Designing a minibinder for a Eubacteriales head-tail connector protein

The binder covers a mostly helical surface of the head-tail connector protein from Eubacteriales, where nonpolar side chains lie among charged ones beside a loop. It is a 90-residue minibinder that meets this surface mainly with its second and third helices.

Target sequence: MTLEELKSWIHVDFNDDDGKLEIIRCASIEYIEDALGRYNEKRAKQKLLVATLAEDMYEKNRYTVDDKDEKVRYIIKSIINQEQLIGDDFVK

Starting binder sequence: SLLEMLLSDREEAKEALEKGDYREALRLVARTAGAFIRAYPDNREVEDLFIKPAKLYIGYALNGGMSEKEKEDVMEIFDKLEEVYEEENN

A model of the two together, with the target as the first chain:
Amino acid sequence: MTLEELKSWIHVDFNDDDGKLEIIRCASIEYIEDALGRYNEKRAKQKLLVATLAEDMYEKNRYTVDDKDEKVRYIIKSIINQEQLIGDDFVK
Amino acid sequence: SLLEMLLSDREEAKEALEKGDYREALRLVARTAGAFIRAYPDNREVEDLFIKPAKLYIGYALNGGMSEKEKEDVMEIFDKLEEVYEEENN
């Protein structure tokens, strides 16, 4: 996911927060790599997870559970179910 | 050996936090949370415990360090994952 894609996802059309958004974007990708293995830009659901985490952190700047955490849960479950059915991203 | 990984990663993360190697402590809790979400993908608490380290990563990246509360949160995630392990295997 690029910074432009992230800004499009969260409807930010100004540049004032580009530095903050880039840090958030990179940290989200690092977490996914450390937790799940290789981040795959071509897997739309992993890209969506990054965007959803980054949106939550940018808009609310907090660590509490809310409605966006339910969306993140759905995305995580979908990724894990796809991995179990296909078995190709984490086993090889 | 998921329990063995958890206990080993927990001790290494504690040592890393004491040395100020916050990125390593975060890596360890992320790896453990990742192993748990793959092992117990339908467990609601595991889903929550997978989300929490992501927020700690972002906080660390933005602030350049970890507060005492954030360090406690790392260790709490490990402790709660251990509780999940016990529930799933009892």

Nothing here is measured; every structure and outcome is a computed prediction. Each step changes the binder and is compared with the working design, the best one so far.

1. Problem: Would Ile37Asn/Lys55Gln make the binder better? Solution: Probably not; it looks worse. In helix 2, position 37 trades nonpolar contact with target Ile76 and Ile80 for a hydrogen bond to Asn81. In helix 3, Gln55 still touches target Met57 but loses lysine's contact with Tyr63, salt bridge to Asp69 and hydrogen bond to the Thr64 backbone. Either change could be responsible.

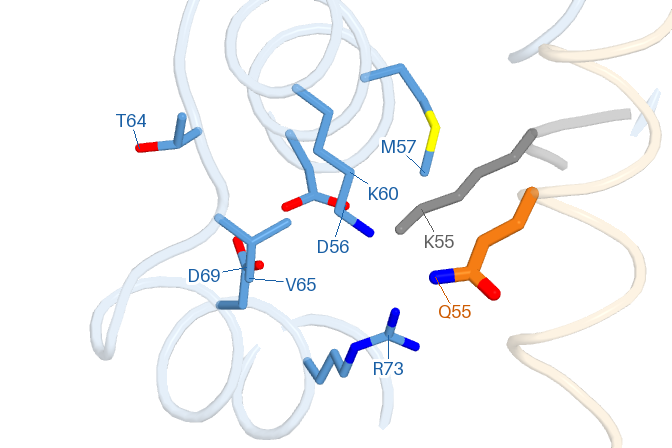
Lys55Gln, with the old side chain in gray, the new one in orange and target residues including Met57, Thr64 and Asp69 in blue. Throughout, dashed lines are the polar contacts of just the one model drawn; the description keeps to bonds found in a majority of the models.

2. Problem: Does Arg23Leu/Ile51Glu retain less affinity than the working design? Solution: Yes, it is predicted to retain less. Leu23 gives up helix 2's salt bridges from this position to target Glu30 and Asp34. In helix 3, Ile51 rests against target Asp69, Val72 and Ile76, whereas Glu51 sits near Asp56. Lost contacts and repulsion between acids plausibly both contribute.

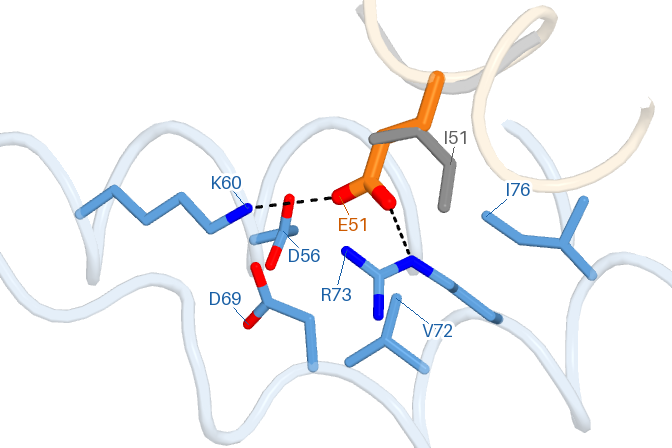
Ile51Glu, with target Asp56, Asp69, Val72 and Ile76.

3. Problem: Does Asp9Tyr do anything to binding? Solution: Not really; it is predicted to be neutral. Neither side chain at this helix 1 position keeps contact with the target, and the change is set aside.

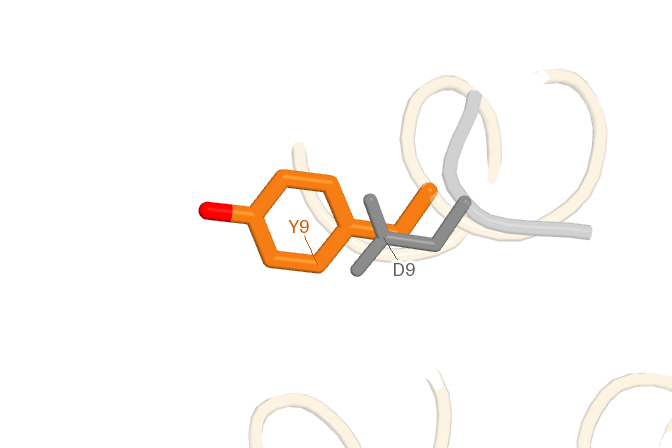
Asp9Tyr, with no target residue near enough to be drawn.

4. Problem: Say plainly whether Glu70Asp helps or harms binding. Solution: Neither, by prediction. This helix 4 acid has no lasting target contact at either length, so the binder keeps Glu70.

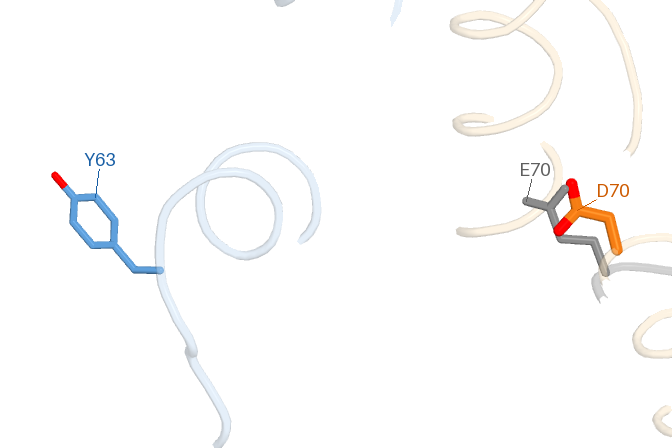
The binder's Glu70Asp, with target Tyr63.

5. Problem: State how Ala54Leu alters the interaction with the target. Solution: The modelled interaction is about as strong as before. Ala54, in helix 3, touches target Tyr31 and Leu53. Leucine also reaches Ala27, Ser28 and Met57, while binder Lys55 loses touch with Met57. The larger side chain seems to fit without benefit, and Ala54 stays.

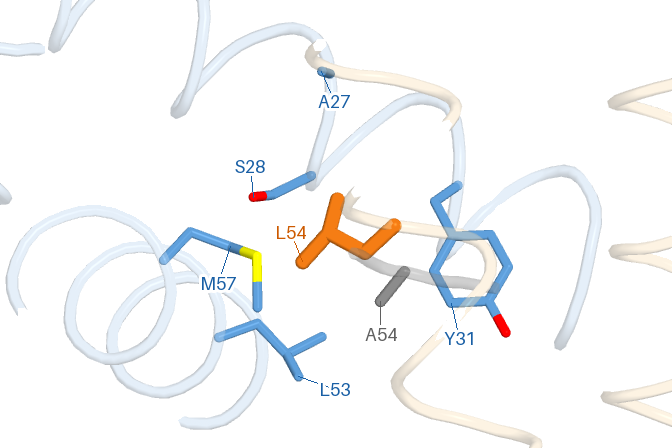
Ala54Leu, with target Ala27, Ser28, Tyr31, Leu53 and Met57.

6. Problem: Would Phe50Met/Ala61Ile make the binder better? Solution: Probably not; it looks far worse. In helix 3, Phe50 nestles among target Tyr31, Ala35, Leu36 and Ile76, and Ala61 grazes Ile23 and Ala27. The variant cannot be placed reliably on the target, so its contacts are unknown. Losing the ring or crowding position 61 could be the cause.

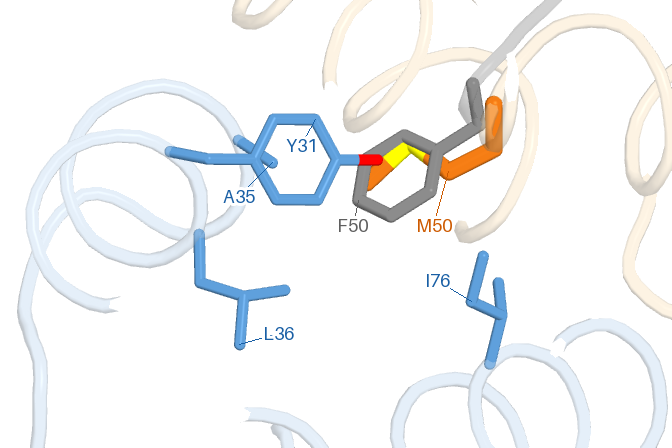
Phe50Met, with target Tyr31, Ala35, Leu36 and Ile76.

7. Problem: Does Arg31Ser/Phe50Met/Lys55Gln retain less affinity than the working design? Solution: Yes, its computed affinity is lower. Binder position 31 only skims the target before and after. Met50 keeps the backbone hydrogen bond to target Tyr31 and touches Ile76 and Ile80, but loses the ring's packing against Tyr31, Ala35 and Leu36. Gln55 bonds to the target's Val65 backbone and lacks the Asp69 salt bridge. The effects cannot be separated.

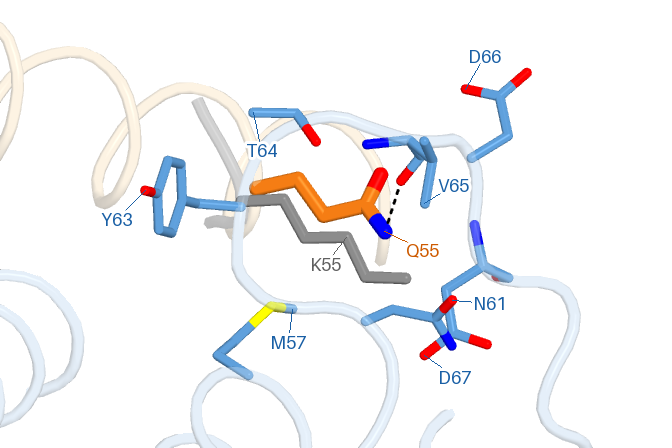
Lys55Gln, with target Met57, Tyr63, Thr64 and Val65.

8. Problem: Does Gly34Ala/Glu47Gly do anything to binding? Solution: Yes, it is predicted to weaken it. Ala34 gives helix 2 firmer contact with target Ala35, while Gly47 in helix 3 nearly lets go of target Arg73. Binder Arg38 loses its hydrogen bond to the Ala35 backbone, and binder Phe50 its contact with target Leu36, suggesting that the pair unsettles its neighbours.

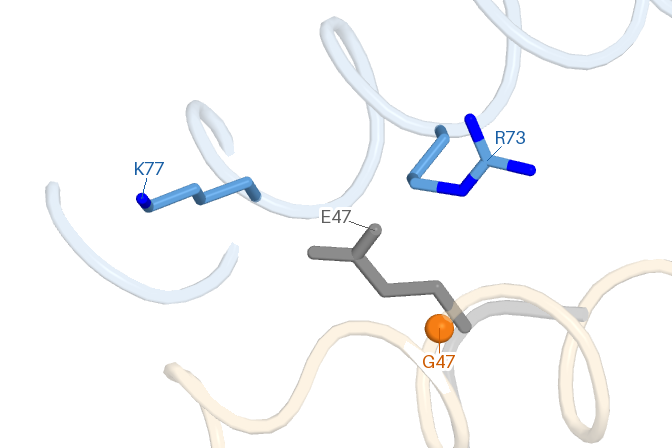
Glu47Gly, with target Arg73 and Lys77.

9. Problem: Say plainly whether Ala30Pro/Lys55Arg/Ile58Val helps or harms binding. Solution: It harms predicted binding. Pro30 keeps alanine's contacts with target Tyr31, Asp34 and Ala35, but proline may strain helix 2. Arg55 pairs with target Asp56 and Asp69, close to the positive Lys60. The shorter Val58 holds target Met57 but loses Ile24. No single change can be blamed, and the starting sequence remains the working design.

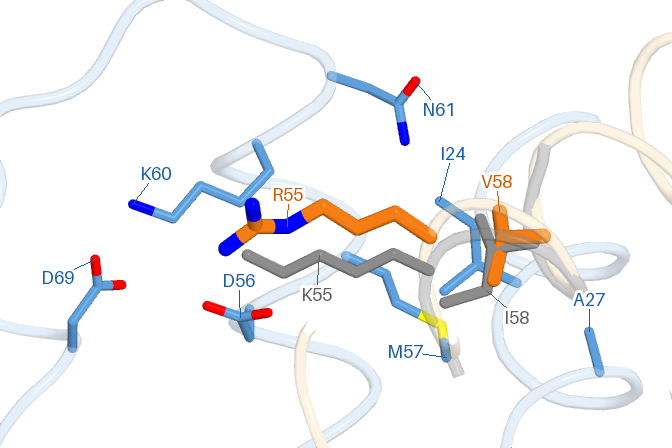
Lys55Arg/Ile58Val, with target Ile24, Asp56, Met57, Lys60 and Asp69.

10. Problem: State how Glu47Gln/Ile58His alters the interaction. Solution: The modelled interaction is enhanced, and both changes enter the working design. Gln47 leans on target Arg73 as glutamate does. His58, in helix 3, keeps isoleucine's contacts with target Ile24 and Met57, adds Ala27 and hydrogen-bonds to Ser28. A ring that both packs and bonds seems suited to this partly polar patch, though neither change is tested alone.

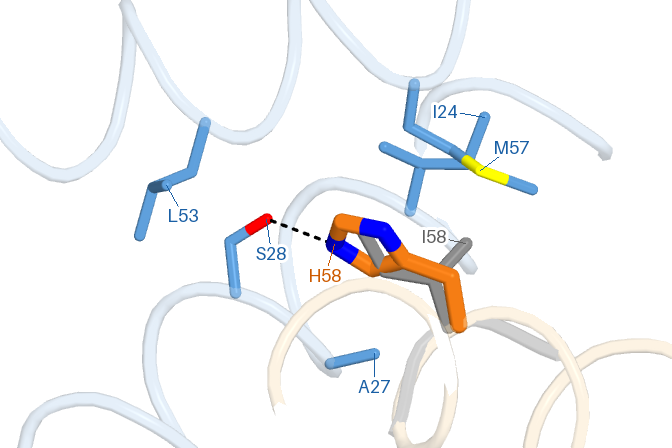
Ile58His, with target Ile24, Ala27, Ser28, Leu53 and Met57.

11. Problem: Would Arg27Ala/Arg38Leu/Arg44Tyr make the binder better? Solution: Probably not; it looks unchanged. Ala27 loosens contact with target Asp34. Leu38 keeps target Leu36 and Gln84 as partners and exchanges Val91 for Phe90 and Lys92. Tyr44 loses a salt bridge to target Glu70 but replaces like-charge proximity to Arg73 with a hydrogen bond. Gains and losses may cancel, and the arginines stay.

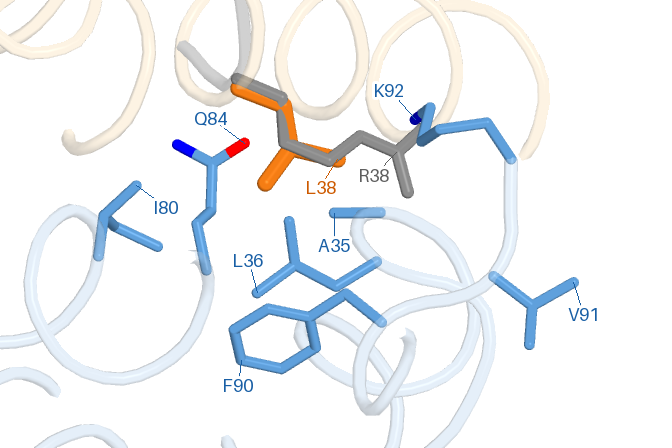
Arg38Leu, with target Leu36, Gln84, Phe90, Val91 and Lys92.

12. Problem: Does Arg44Glu/Phe50Leu/Ala54Leu retain less affinity than the working design? Solution: Yes, it is expected to retain less. Glu44 loses target Glu70 and Arg73 and merely brushes Lys77. Leu50 keeps the backbone hydrogen bond to target Tyr31 but none of phenylalanine's packing. Leu54 touches target Tyr31 and Leu53, just as alanine does. Any of the three may contribute.

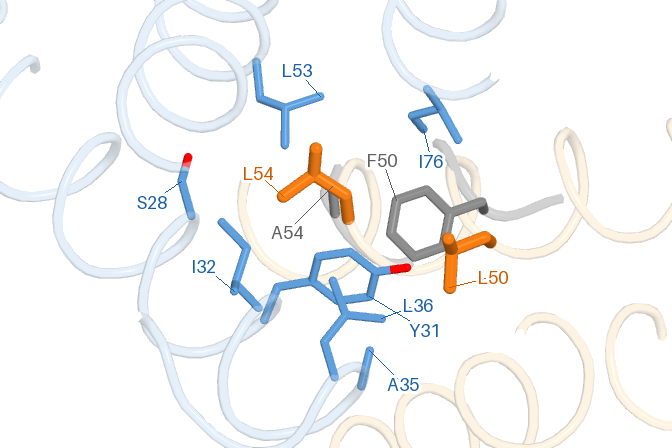
Phe50Leu/Ala54Leu, with target Tyr31, Ile32, Ala35, Leu36, Leu53 and Ile76.

13. Problem: Does Glu4Ala/Pro53Gly/Glu86Lys do anything to binding? Solution: Yes, it is predicted to strengthen it, and all three changes are kept. Binder positions 4 and 86, in helices 1 and 4, have no persistent target contact before or after, and Gly53 touches target Tyr31 less than proline does. The contacts do not explain the gain. Removing proline may relax helix 3, or the shift in charge may matter.

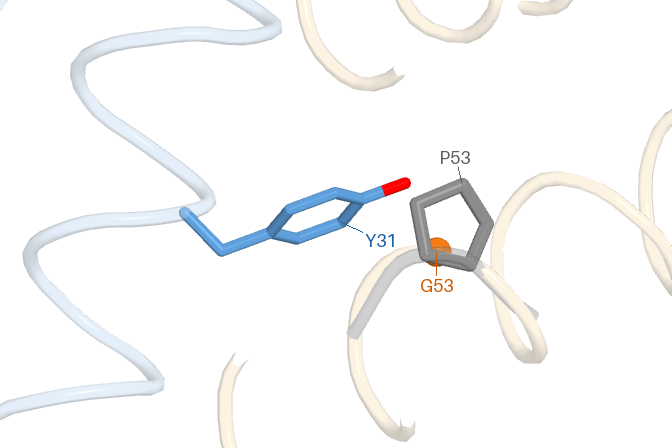
Pro53Gly, with target Tyr31.

14. Problem: Say plainly whether Lys55Arg helps or harms binding. Solution: It helps predicted binding and joins the working design. Lys55 by now pairs with target Asp56, near Lys60. Arginine bridges both Asp56 and Asp69 and hydrogen-bonds to the target's Thr64 backbone. Its broad charged group apparently gains enough to offset the nearby target Lys60 and Arg62. In step 9, the accompanying changes or the different background may mask this benefit.

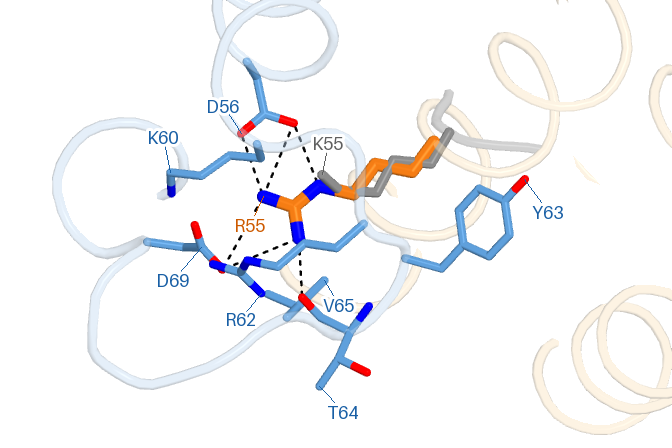
Lys55Arg, with target Asp56, Lys60, Arg62, Thr64 and Asp69.

15. Problem: State how Ala54Leu alters the interaction in the present working design. Solution: The modelled interaction is greatly diminished. Leucine touches only alanine's partners, target Tyr31 and Leu53, while binder His58 loses target Leu53 and binder Leu62 loses target Lys20. The same change is neutral in step 5, so the changes adopted since, perhaps His58 a turn away, seem to leave less room. Ala54 stays.

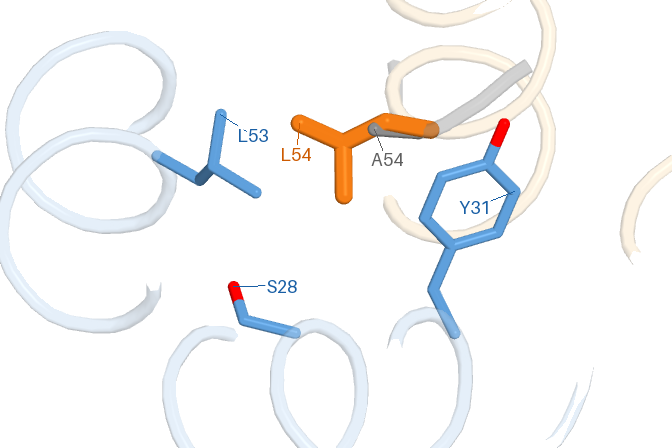
Ala54Leu, with target Ser28, Tyr31 and Leu53.

16. Problem: Would Gly53Phe make the binder better? Solution: Probably not; it looks worse. Phenylalanine lies against target Tyr31, which glycine hardly reaches, but binder Ala54 loses contact with target Leu53. The bulky ring may nudge helix 3 out of position, and Gly53 stays.

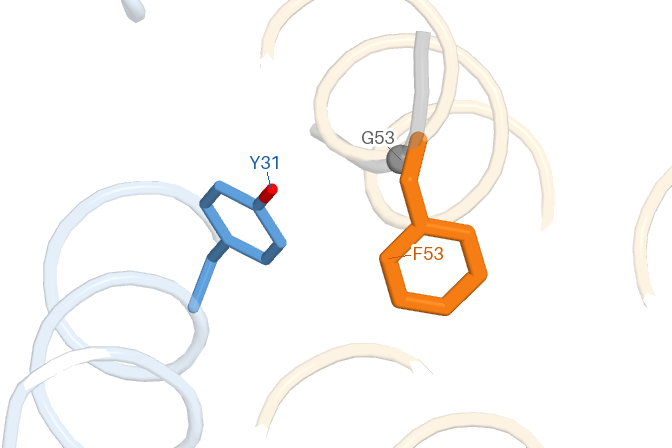
Gly53Phe, with target Tyr31.

The best design overall comes from step 14 and carries Glu4Ala/Glu47Gln/Pro53Gly/Lys55Arg/Ile58His/Glu86Lys. It is predicted to be far better than the start, and its interface is modelled with confidence.

Final binder sequence: SLLAMLLSDREEAKEALEKGDYREALRLVARTAGAFIRAYPDNREVQDLFIKGARLYHGYALNGGMSEKEKEDVMEIFDKLEEVYKEENN

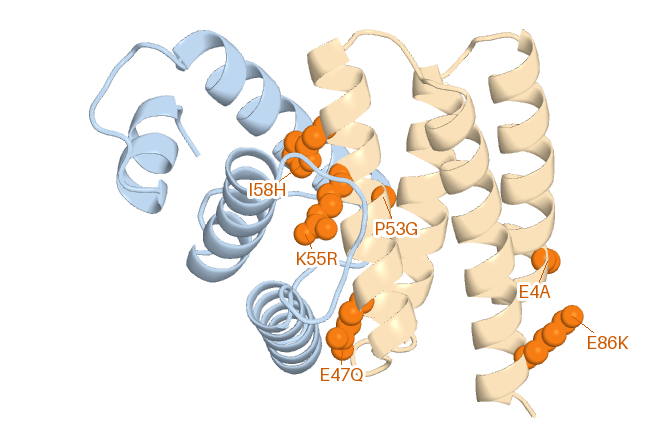
The whole final complex, with the target in pale blue, the binder in pale orange and side chains that differ from the start as orange spheres.

The predictions favor a binder with a nonpolar core to its interface: aromatic Phe50 against target Tyr31, Ala35, Leu36 and Ile76, supported by binder Ile37 and Ile51 around target Ile76. Every variant replacing one of these fares worse, although each carries other changes too.

Around that core, they favor matched polar groups. The clearest case is arginine at binder position 55, facing target Asp56 and Asp69. Histidine at 58, adopted together with Gln47, offers both packing and a hydrogen bond to target Ser28. Binder Arg23 and Asp48 keep salt bridges to target Asp34 and Arg73, respectively, whereas the arginines at 27, 38 and 44 can be replaced together at little predicted cost.

Beside target Tyr31, the predictions favor small side chains at binder positions 53 and 54 in the final design. They argue against bulk there and, less directly, against an acid at 51, glutamine at 55 and proline within the contacting helices.